Mutating a nanobody against adenine phosphoribosyltransferase

The surface covered on Clostridium botulinum adenine phosphoribosyltransferase consisted mostly of loops, with a few helix and strand residues, and mixed hydrophobic patches with charged side chains. The binder was a 116-residue nanobody. Every structure and binding outcome here was computed rather than measured.

Target sequence: MNLKEHIRVIENFPKEGISFKDVTTILQDGKVLNYTIDKLAENLKDKKIDKIVGPEARGFLFGTPLAYKLGVGFVPVRKKGKLPYETISCKYDLEYGQDELQIHKDSIKKGDKVAIVDDLLATGGTIASVVKLVEELGGEVVNVSFVIELTDLKGKDKLEGYDINSLVQYNI

Starting nanobody: QLQLVESGGGLVQAGGSLRLSCTASGSTFKEGWFRQGPGKEREFVAVIDYIRGETYYVDSVKGRFTISRDNAKNTLYLQMNSLKSEDTAVYYCAARSIEEPRPIYWGKGTRVTVSS

Structure prediction before any mutation:
């Protein structure tokens, strides 16, 4: 299956110069969704993952089925104030738009092998913050995976030293 | 180099409204507003991330401020309603450029003063 053919691309949306990648065409087709989750799982087969971690909202959409497929737990990362109970926080790498991201203190045990999953890698700031949260709890980030990577935005630069995988690449 | 020009600041009474504008000289994929009150560090106010299709606000302005844009004018707006004295600050437009995506570009700022 050519996954790129199943991603809706909307040119000049929401404004001129943006090529919006719409993953709902993956989600709404069971065959495409199954293929996508299977490809993410295949990249992790030799890593013995203890937890899958993903940020809201679209990281939940791919991370939860992946965790189910692998038989491991899924751990959400959410914006400040969204998770009840005891959390730790990481201020976003002073990029725009996000005050803090949070994870539950009790979600990752020291020595857990963690894969982080999101739908799209753009500039990498969100995922760099998720890595910090996992490592603060003593987890070992063994892989960072994405469905889509926008290579012109250089998000991999914020993730140097990590095993990074993306299923589909666009320039922008 | 992307250039950003803010306008629309001024003096307004508490409970009043004001709209800030920011015109960009080039293509952006992320645009937003920050503010710096007297003796305070610059803080996030609102942002639109066009790549991820997401809009965010700091909690203190939710329900009162609205970020938007006019694509034909390549202009970003911040509509500020129900203004409070705590909203007094210099407001900065900020953006990330498609052509040079690593740095954040900043406007010079526009002053908003909310009187009681």
């Amino acid at each position: 299956m050519n996954l790129k053919e199943h991603i809706r691309v909307i040119e000049n949306f929401p404004k001129e110069g943006i090529s919006f990648k719409d993953v709902t065409t993956i989600l709404q087709d069971g065959k495409v969704l199954n293929y996508t989750i299977d490809k993410l799982a295949e990249n992790l087969k030799d890593k013995k993952i203890d937890k899958i971690v993903g940020p809201e909202a679209r990281g939940f959409l791919f991370g939860t089925p992946l965790a189910y497929k692998l038989g491991v737990g899924f751990v959400p990362v959410r914006k400040k104030g969204k998770l009840p109970y005891e959390t730790i926080s990481c201020k976003y790498d002073l990029e725009y738009g996000q005050d803090e991201l949070q994870i539950h203190k009790d979600s990752i045990k020291k020595g857990d092998k963690v894969a982080i999953v999101d739908d799209l890698l753009a500039t990498g700031g969100t995922i760099a913050s998720v890595v910090k949260l996992v490592e603060e709890l003593g987890g070992e980030v063994v892989n960072v995976s994405f469905v889509i990577e926008l290579t012109d935005l250089k998000g991999k630069d914020k993730l140097e030293g990590y095993d990074i995988n993306s299923l589909v690449q666009y320039n922008i | 180099q992307l250039q950003l020009v803010e306008s629309g600041g001024g003096l307004v009474q508490a409970g009043g409204s004001l709209r800030l504008s920011c015109t960009a000289s080039g293509s952006t994929f992320k645009e937003g507003w920050f503010r710096q009150g007297p003796g305070k560090e610059r803080e996030f106010v609102a942002v639109i991330d066009y790549i991820r299709g997401e809009t965010y606000y700091v909690d203190s302005v939710k329900g009162r401020f609205t970020i938007s844009r006019d694509n034909a004018k390549n202009t970003l707006y911040l509509q500020m309603n129900s203004l409070k004295s705590e909203d007094t600050a210099v407001y900065y437009c900020a953006a990330r450029s498609i052509e040079e995506p690593r740095p954040i570009y900043w406007g010079k700022g526009t002053r908003v003063t909310v009187s009681s």

Numbering ran sequentially along each chain, without an antibody scheme. Initially, nanobody Tyr50 lay against the target loop holding Pro14, Lys15 and Ile18, and nanobody Arg52 reached target Asp118 and Asp119. Nanobody Phe29 and Pro101 met target Leu153, and several side chains surrounded target Tyr96.

1. Ile98 to Thr with Arg102 to His, assessed against the target, gave about the same predicted affinity. Ile98 had rested on target Gly17 and Ile172, which threonine only grazed. His102 traded a salt bridge to target Asp157 for packing on Leu153, so that bridge seemed dispensable. The starting design was kept.

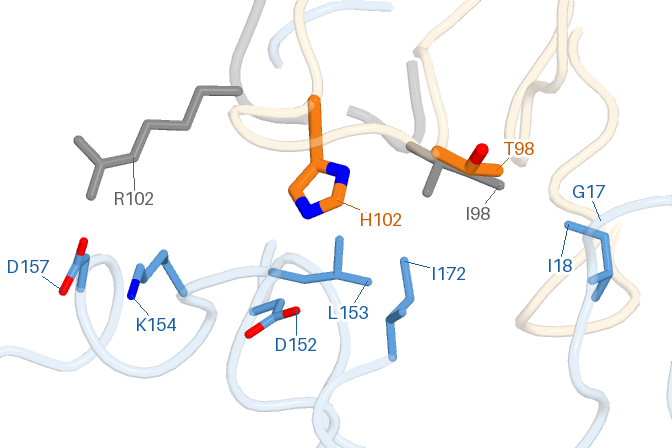
Ile98 to Thr and Arg102 to His near target Gly17, Leu153, Asp157 and Ile172, with old side chains gray, new ones orange and target residues blue. Here and below, any dashes link polar atoms that lie close in one sampled model; the description keeps to bonds found in a majority of the models.

2. The predicted outcome of Thr28 to Tyr with Arg52 to Asp was a loss of target engagement. Tyr28 kept only the backbone hydrogen bond to target Lys15. Arg52 had formed salt bridges with target Asp118 and Asp119 and a hydrogen bond to the Leu120 backbone. Aspartate lost these, and its negative charge probably suited the acidic site poorly.

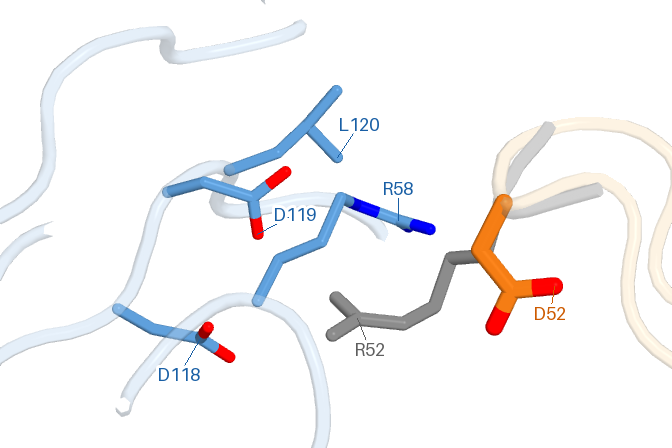
Arg52 to Asp beside target Arg58, Asp118, Asp119 and Leu120.

3. With Lys30 to Phe and Arg102 to Asn, interaction was predicted to be strongly disfavored. Lys30 had lain against target Tyr96, and Arg102 had paired with target Asp157. The mutant could not be placed reliably. Since mutant 1 had tolerated losing that salt bridge, Phe30 was the likelier cause.

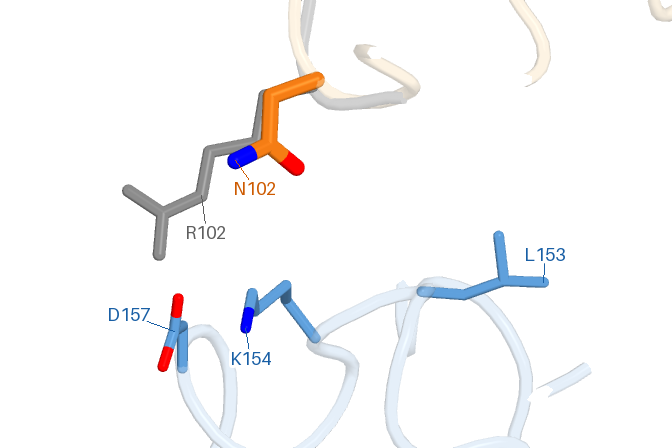
Arg102 to Asn, overlaid on the earlier pose, near target Leu153, Lys154 and Asp157.

4. For predicted binding, combining Ser27 to Tyr, Lys30 to Trp and Arg52 to Phe was detrimental. Tyr27 reached target Glu16, and Trp30 stayed on target Tyr96. Phe52 lay against target Leu120 and Ala122, but this nonpolar contact was apparently a poor substitute for arginine's salt bridges and hydrogen bonds.

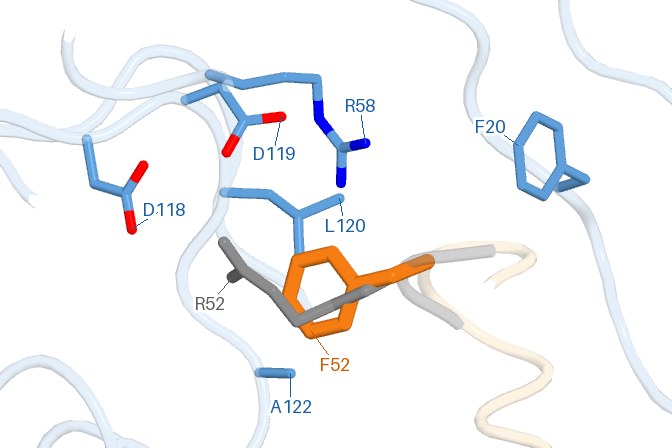
Arg52 to Phe among target Asp118, Asp119, Leu120 and Ala122.

5. Against the best design so far, Tyr50 to Lys with Arg52 to Ser lost heavily on predicted affinity. No dependable pose emerged. Plausibly, lysine put a positive charge where a ring had covered target Lys15, while short, neutral serine could not pair with the target aspartates.

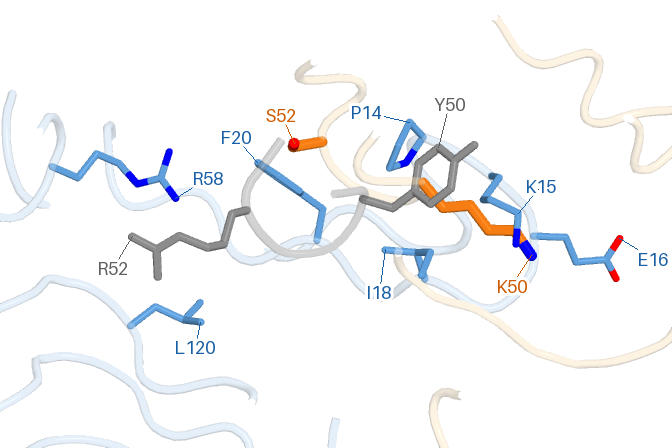
Tyr50 to Lys and Arg52 to Ser, overlaid on the earlier pose, near target Pro14, Lys15, Arg58 and Leu120.

6. Tyr50 to Trp with Ala95 to Phe showed a loss in computed affinity. Tryptophan kept tyrosine's contacts with target Pro14, Lys15 and Ile18. Nanobody positions 94 and 95, however, lost their backbone hydrogen bonds to target Tyr96, suggesting that added bulk had disturbed the fit.

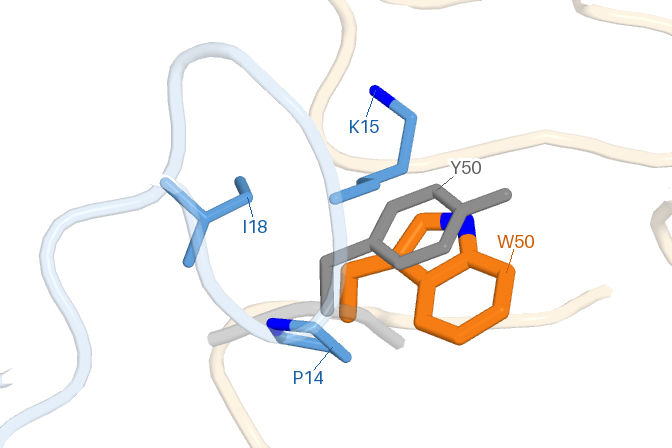
Tyr50 to Trp against target Pro14, Lys15 and Ile18.

7. The modelled outcome of Gly53 to Asn with Tyr105 to Asp was improved engagement. Glycine had scarcely reached target Phe20, whereas asparagine lay against Phe13, Pro14 and Phe20. Position 105 had no stable target contact before or after, so filling space at 53 was the likelier explanation. Both mutations were carried forward.

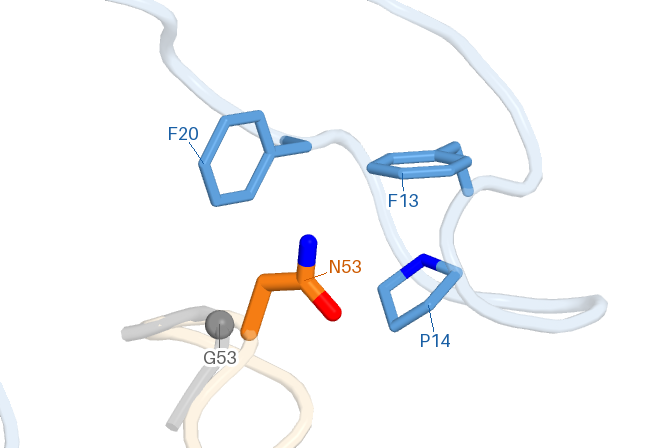
Gly53 to Asn beside target Phe13, Pro14 and Phe20.

8. With Arg52 to Pro, Tyr56 to Phe and Arg102 to Ser, interaction was expected to be disfavored. Proline, lacking both a charge and a backbone NH, lost arginine's bonds to target Arg58, Asp118, Asp119 and Leu120. Phe56 only brushed target Lys79, where tyrosine had packed. Position 102 made no lasting contact either way.

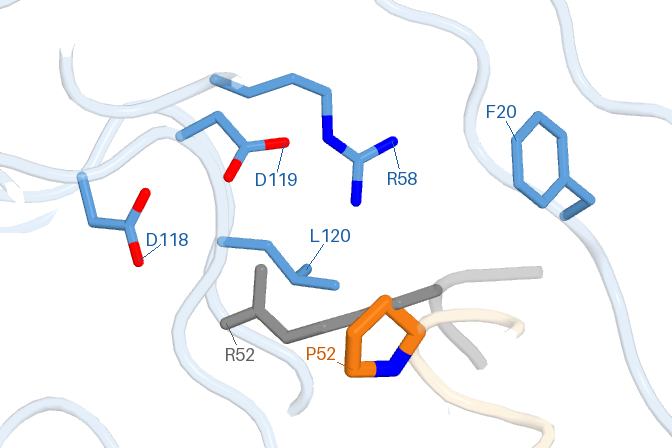
Arg52 to Pro near target Arg58, Asp118, Asp119 and Leu120.

9. As far as predicted binding went, Lys30 to Leu with Ile51 to Ser was highly detrimental. Lys30 had by now only skimmed target Tyr96, while Ile51 rested on target Leu150. Small, polar serine may have forfeited that hydrophobic contact, but the mutant's placement was too uncertain to tell.

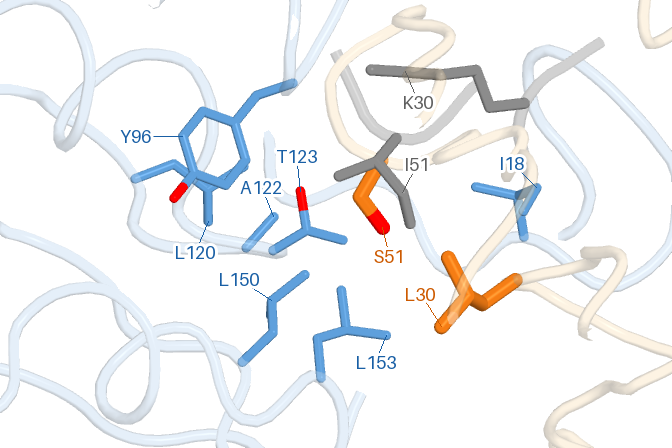
Ile51 to Ser and Lys30 to Leu with target Tyr96, Leu120 and Leu150.

10. Compared with the best design so far, Ile51 to Arg with Ile104 to Tyr lost on modelled affinity. Position 51 shifted from target Leu150 to Leu153, bringing a charge to a patch that probably preferred hydrocarbon. Tyr104 loosened isoleucine's contact with target Glu95, and nanobody Asn53 came off target Pro14.

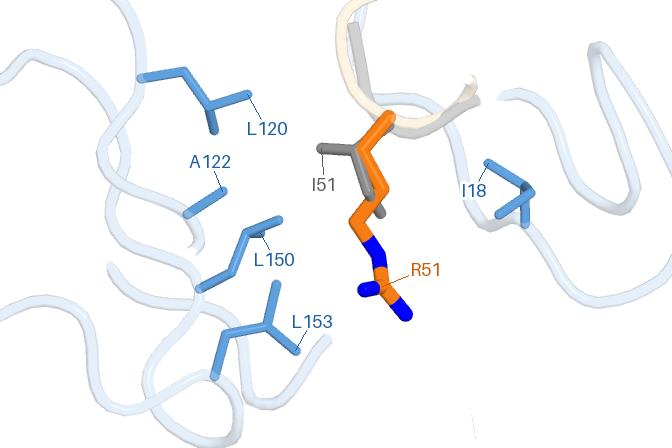
Ile51 to Arg near target Leu120, Leu150 and Leu153.

11. Phe29 to Tyr, Tyr50 to Glu and Ile104 to Leu together gave a drop in predicted affinity. Position 29 left target Thr123 and Leu153 for Ile18, and Leu104 hardly reached target Glu95. Glu50 kept tyrosine's loop partners, though a carboxylate presumably covered their nonpolar parts less well.

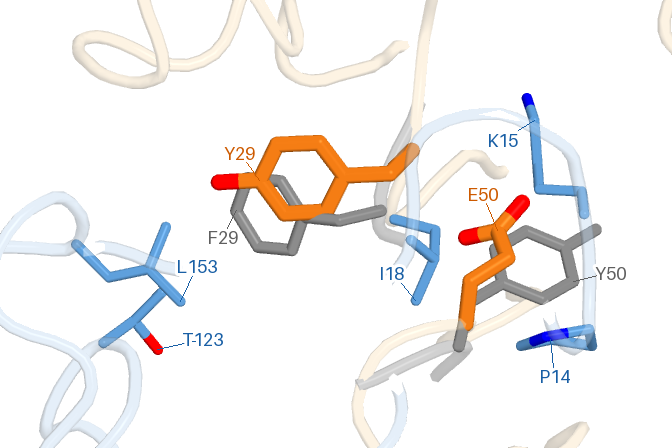
Tyr50 to Glu and Phe29 to Tyr with target Pro14, Lys15, Ile18, Thr123 and Leu153.

12. The computed outcome of Tyr50 to Trp with Tyr56 to Trp was weaker engagement. Trp50 held the same loop residues as tyrosine, and Trp56 kept target Lys79 while adding Asp99 and Leu101. The contacts did not explain the loss.

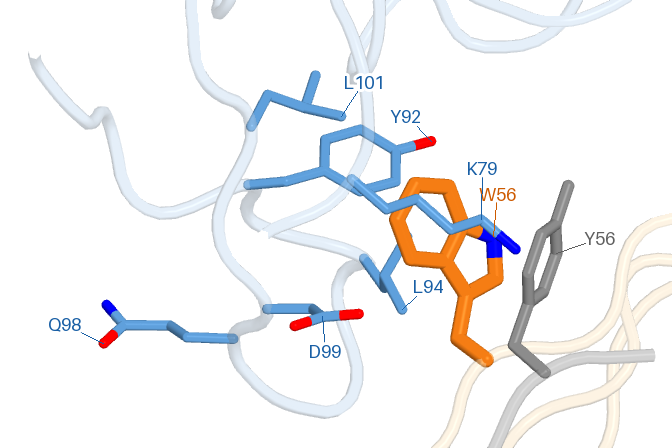
Tyr56 to Trp beside target Lys79, Asp99 and Leu101.

13. With Asn53 to Leu and Arg102 to Leu, interaction was predicted to be favored. Leu53 met target Phe13, Pro14 and Phe20 as asparagine had, but its hydrocarbon probably matched those rings better than an amide. Leu102 settled on target Lys154, whereas arginine had by then lacked a stable partner, and nanobody Pro101 regained target Leu153. Both mutations were kept.

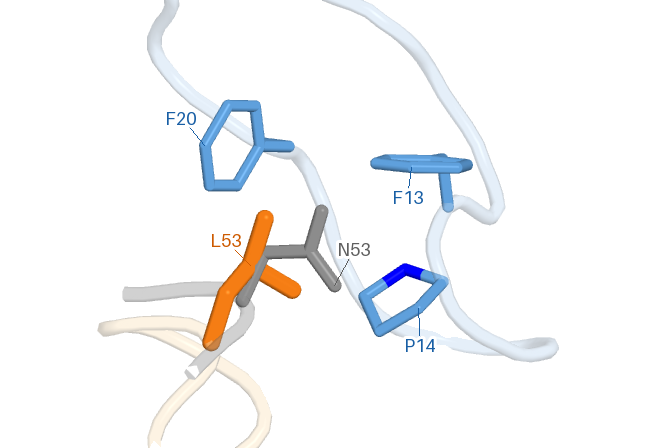
Asn53 to Leu against target Phe13, Pro14 and Phe20.

14. For modelled binding, Tyr50 to Phe with Leu53 to Asn was detrimental. Both positions kept their partners between target Phe13 and Phe20, so contacts alone gave no explanation. Returning a polar amide to that hydrophobic patch was a plausible cost, consistent with mutant 13.

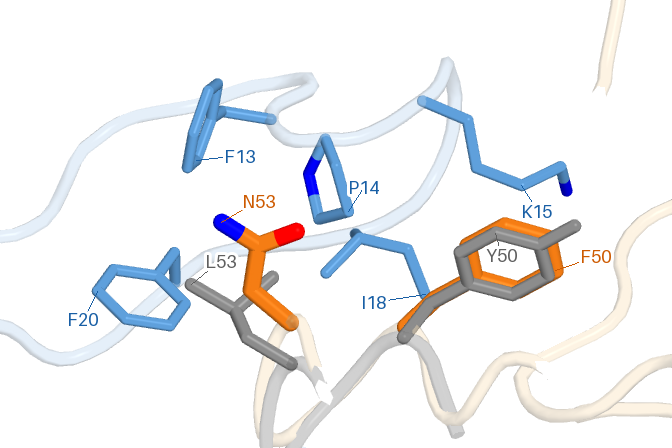
Tyr50 to Phe and Leu53 to Asn along target Phe13, Pro14, Lys15, Ile18 and Phe20.

15. Against the best design so far, Tyr50 to Leu, Arg96 to Pro and Ile104 to Glu lost badly on predicted affinity. Leu50 stayed on the loop and Pro96 on target Tyr96, but Glu104 lost isoleucine's packing on target Glu95 and Tyr96. Nanobody Ile51 also left target Leu150. Repulsion between the glutamates, or proline's constraint on the backbone, could have contributed.

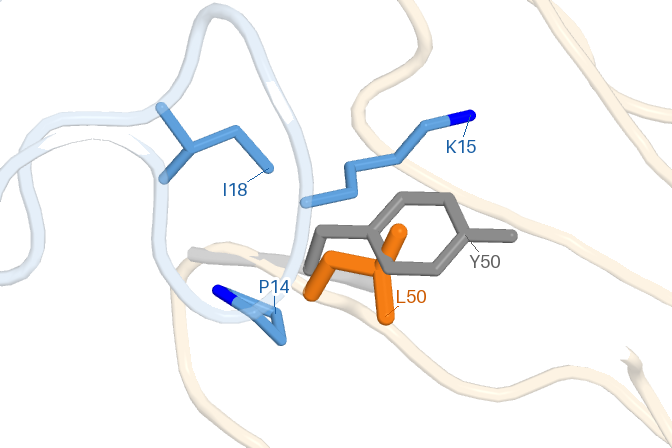
Tyr50 to Leu beside target Pro14, Lys15 and Ile18.

16. Tyr50 to Phe, Ile98 to Tyr and Pro103 to Lys together gave a gain in predicted affinity. Phe50 preserved the loop contacts, and position 103 still had no stable partner. Ile98 had touched target Gly17 and Ile18, whereas the larger Tyr98 spanned Ile18, Leu153 and Ile172, a plausible source of the gain. Nanobody Arg52 also recovered its salt bridge to target Asp119. All three mutations were carried forward.

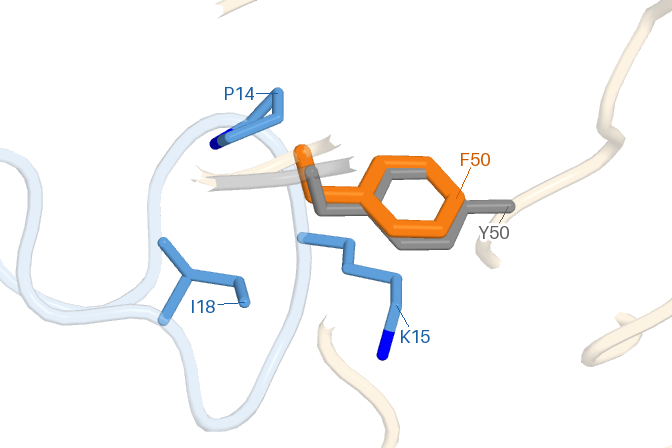
Tyr50 to Phe beside target Pro14, Lys15 and Ile18.

17. The predicted outcome of Val47 to His, Phe50 to Lys and Arg52 to His was a large loss of engagement. No trustworthy pose was obtained. Val47 had rested on target Gly97. As in mutant 5, removing both the ring at 50 and the arginine serving the target aspartates was probably costly, histidine being shorter and mostly uncharged.

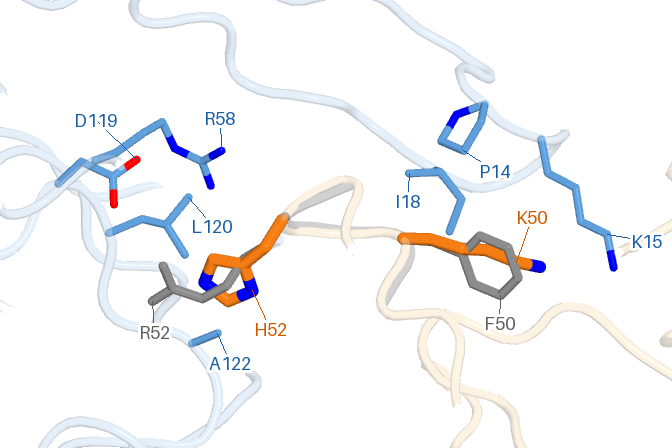
Arg52 to His and Phe50 to Lys, overlaid on the earlier pose, near target Lys15, Ile18, Arg58 and Asp119.

18. With Phe29 to Thr and Pro101 to Leu, interaction was expected to be strongly disfavored. Threonine lost the ring's packing on target Thr123 and Leu153, although Leu101 kept target Leu153 and added Asp152. Nanobody Ile51 left target Leu120 and Leu150, and nanobody Arg52 lost target Asp119, suggesting that Phe29 had helped seat them.

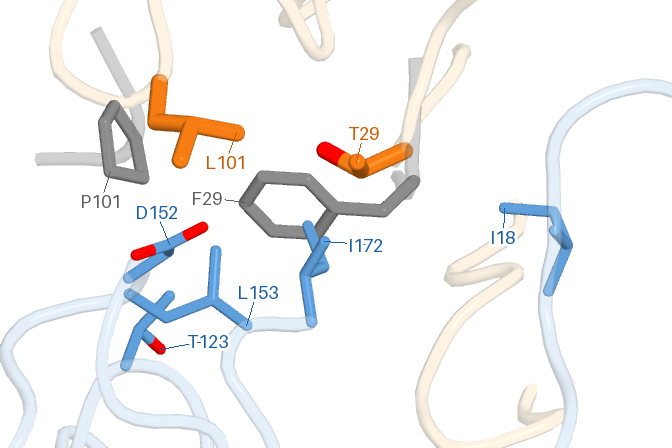
Pro101 to Leu and Phe29 to Thr with target Thr123, Asp152 and Leu153.

Mutant 16 was the best design overall, predicted to bind far better than the start. It carried Tyr50 to Phe, Gly53 to Leu, Ile98 to Tyr, Arg102 to Leu, Pro103 to Lys and Tyr105 to Asp, and its interface was modelled with confidence.

Final nanobody: QLQLVESGGGLVQAGGSLRLSCTASGSTFKEGWFRQGPGKEREFVAVIDFIRLETYYVDSVKGRFTISRDNAKNTLYLQMNSLKSEDTAVYYCAARSYEEPLKIDWGKGTRVTVSS

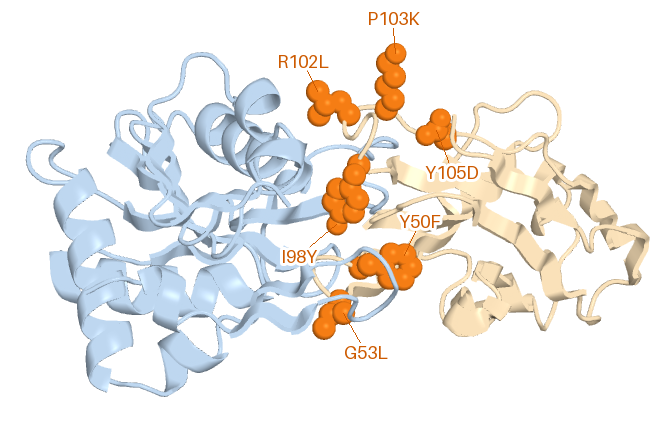
The whole final complex, with the target pale blue, the nanobody pale orange and side chains that differ from the start as orange spheres.

Because mutations always came in groups, the preferences at single positions remained inferences. The predictions favored arginine at nanobody position 52, paired with target Asp118 and Asp119, amid hydrophobic packing. That packing came from Phe29 on target Thr123 and Leu153, Ile51 on target Leu120 and Leu150, and phenylalanine or tyrosine at 50 on target Pro14, Lys15 and Ile18. They also favored leucine at 53 against target Phe13, Pro14 and Phe20, and tyrosine at 98 across target Ile18, Leu153 and Ile172. Position 102 did not appear to need a salt bridge.

The predictions disfavored every mutant that replaced nanobody Phe29, Lys30, Ile51, Arg52, Tyr56 or Ile104, or that put a charged residue, leucine or tryptophan at 50. On this target, they rewarded keeping the central charge pairing while covering more of the nonpolar surface around it.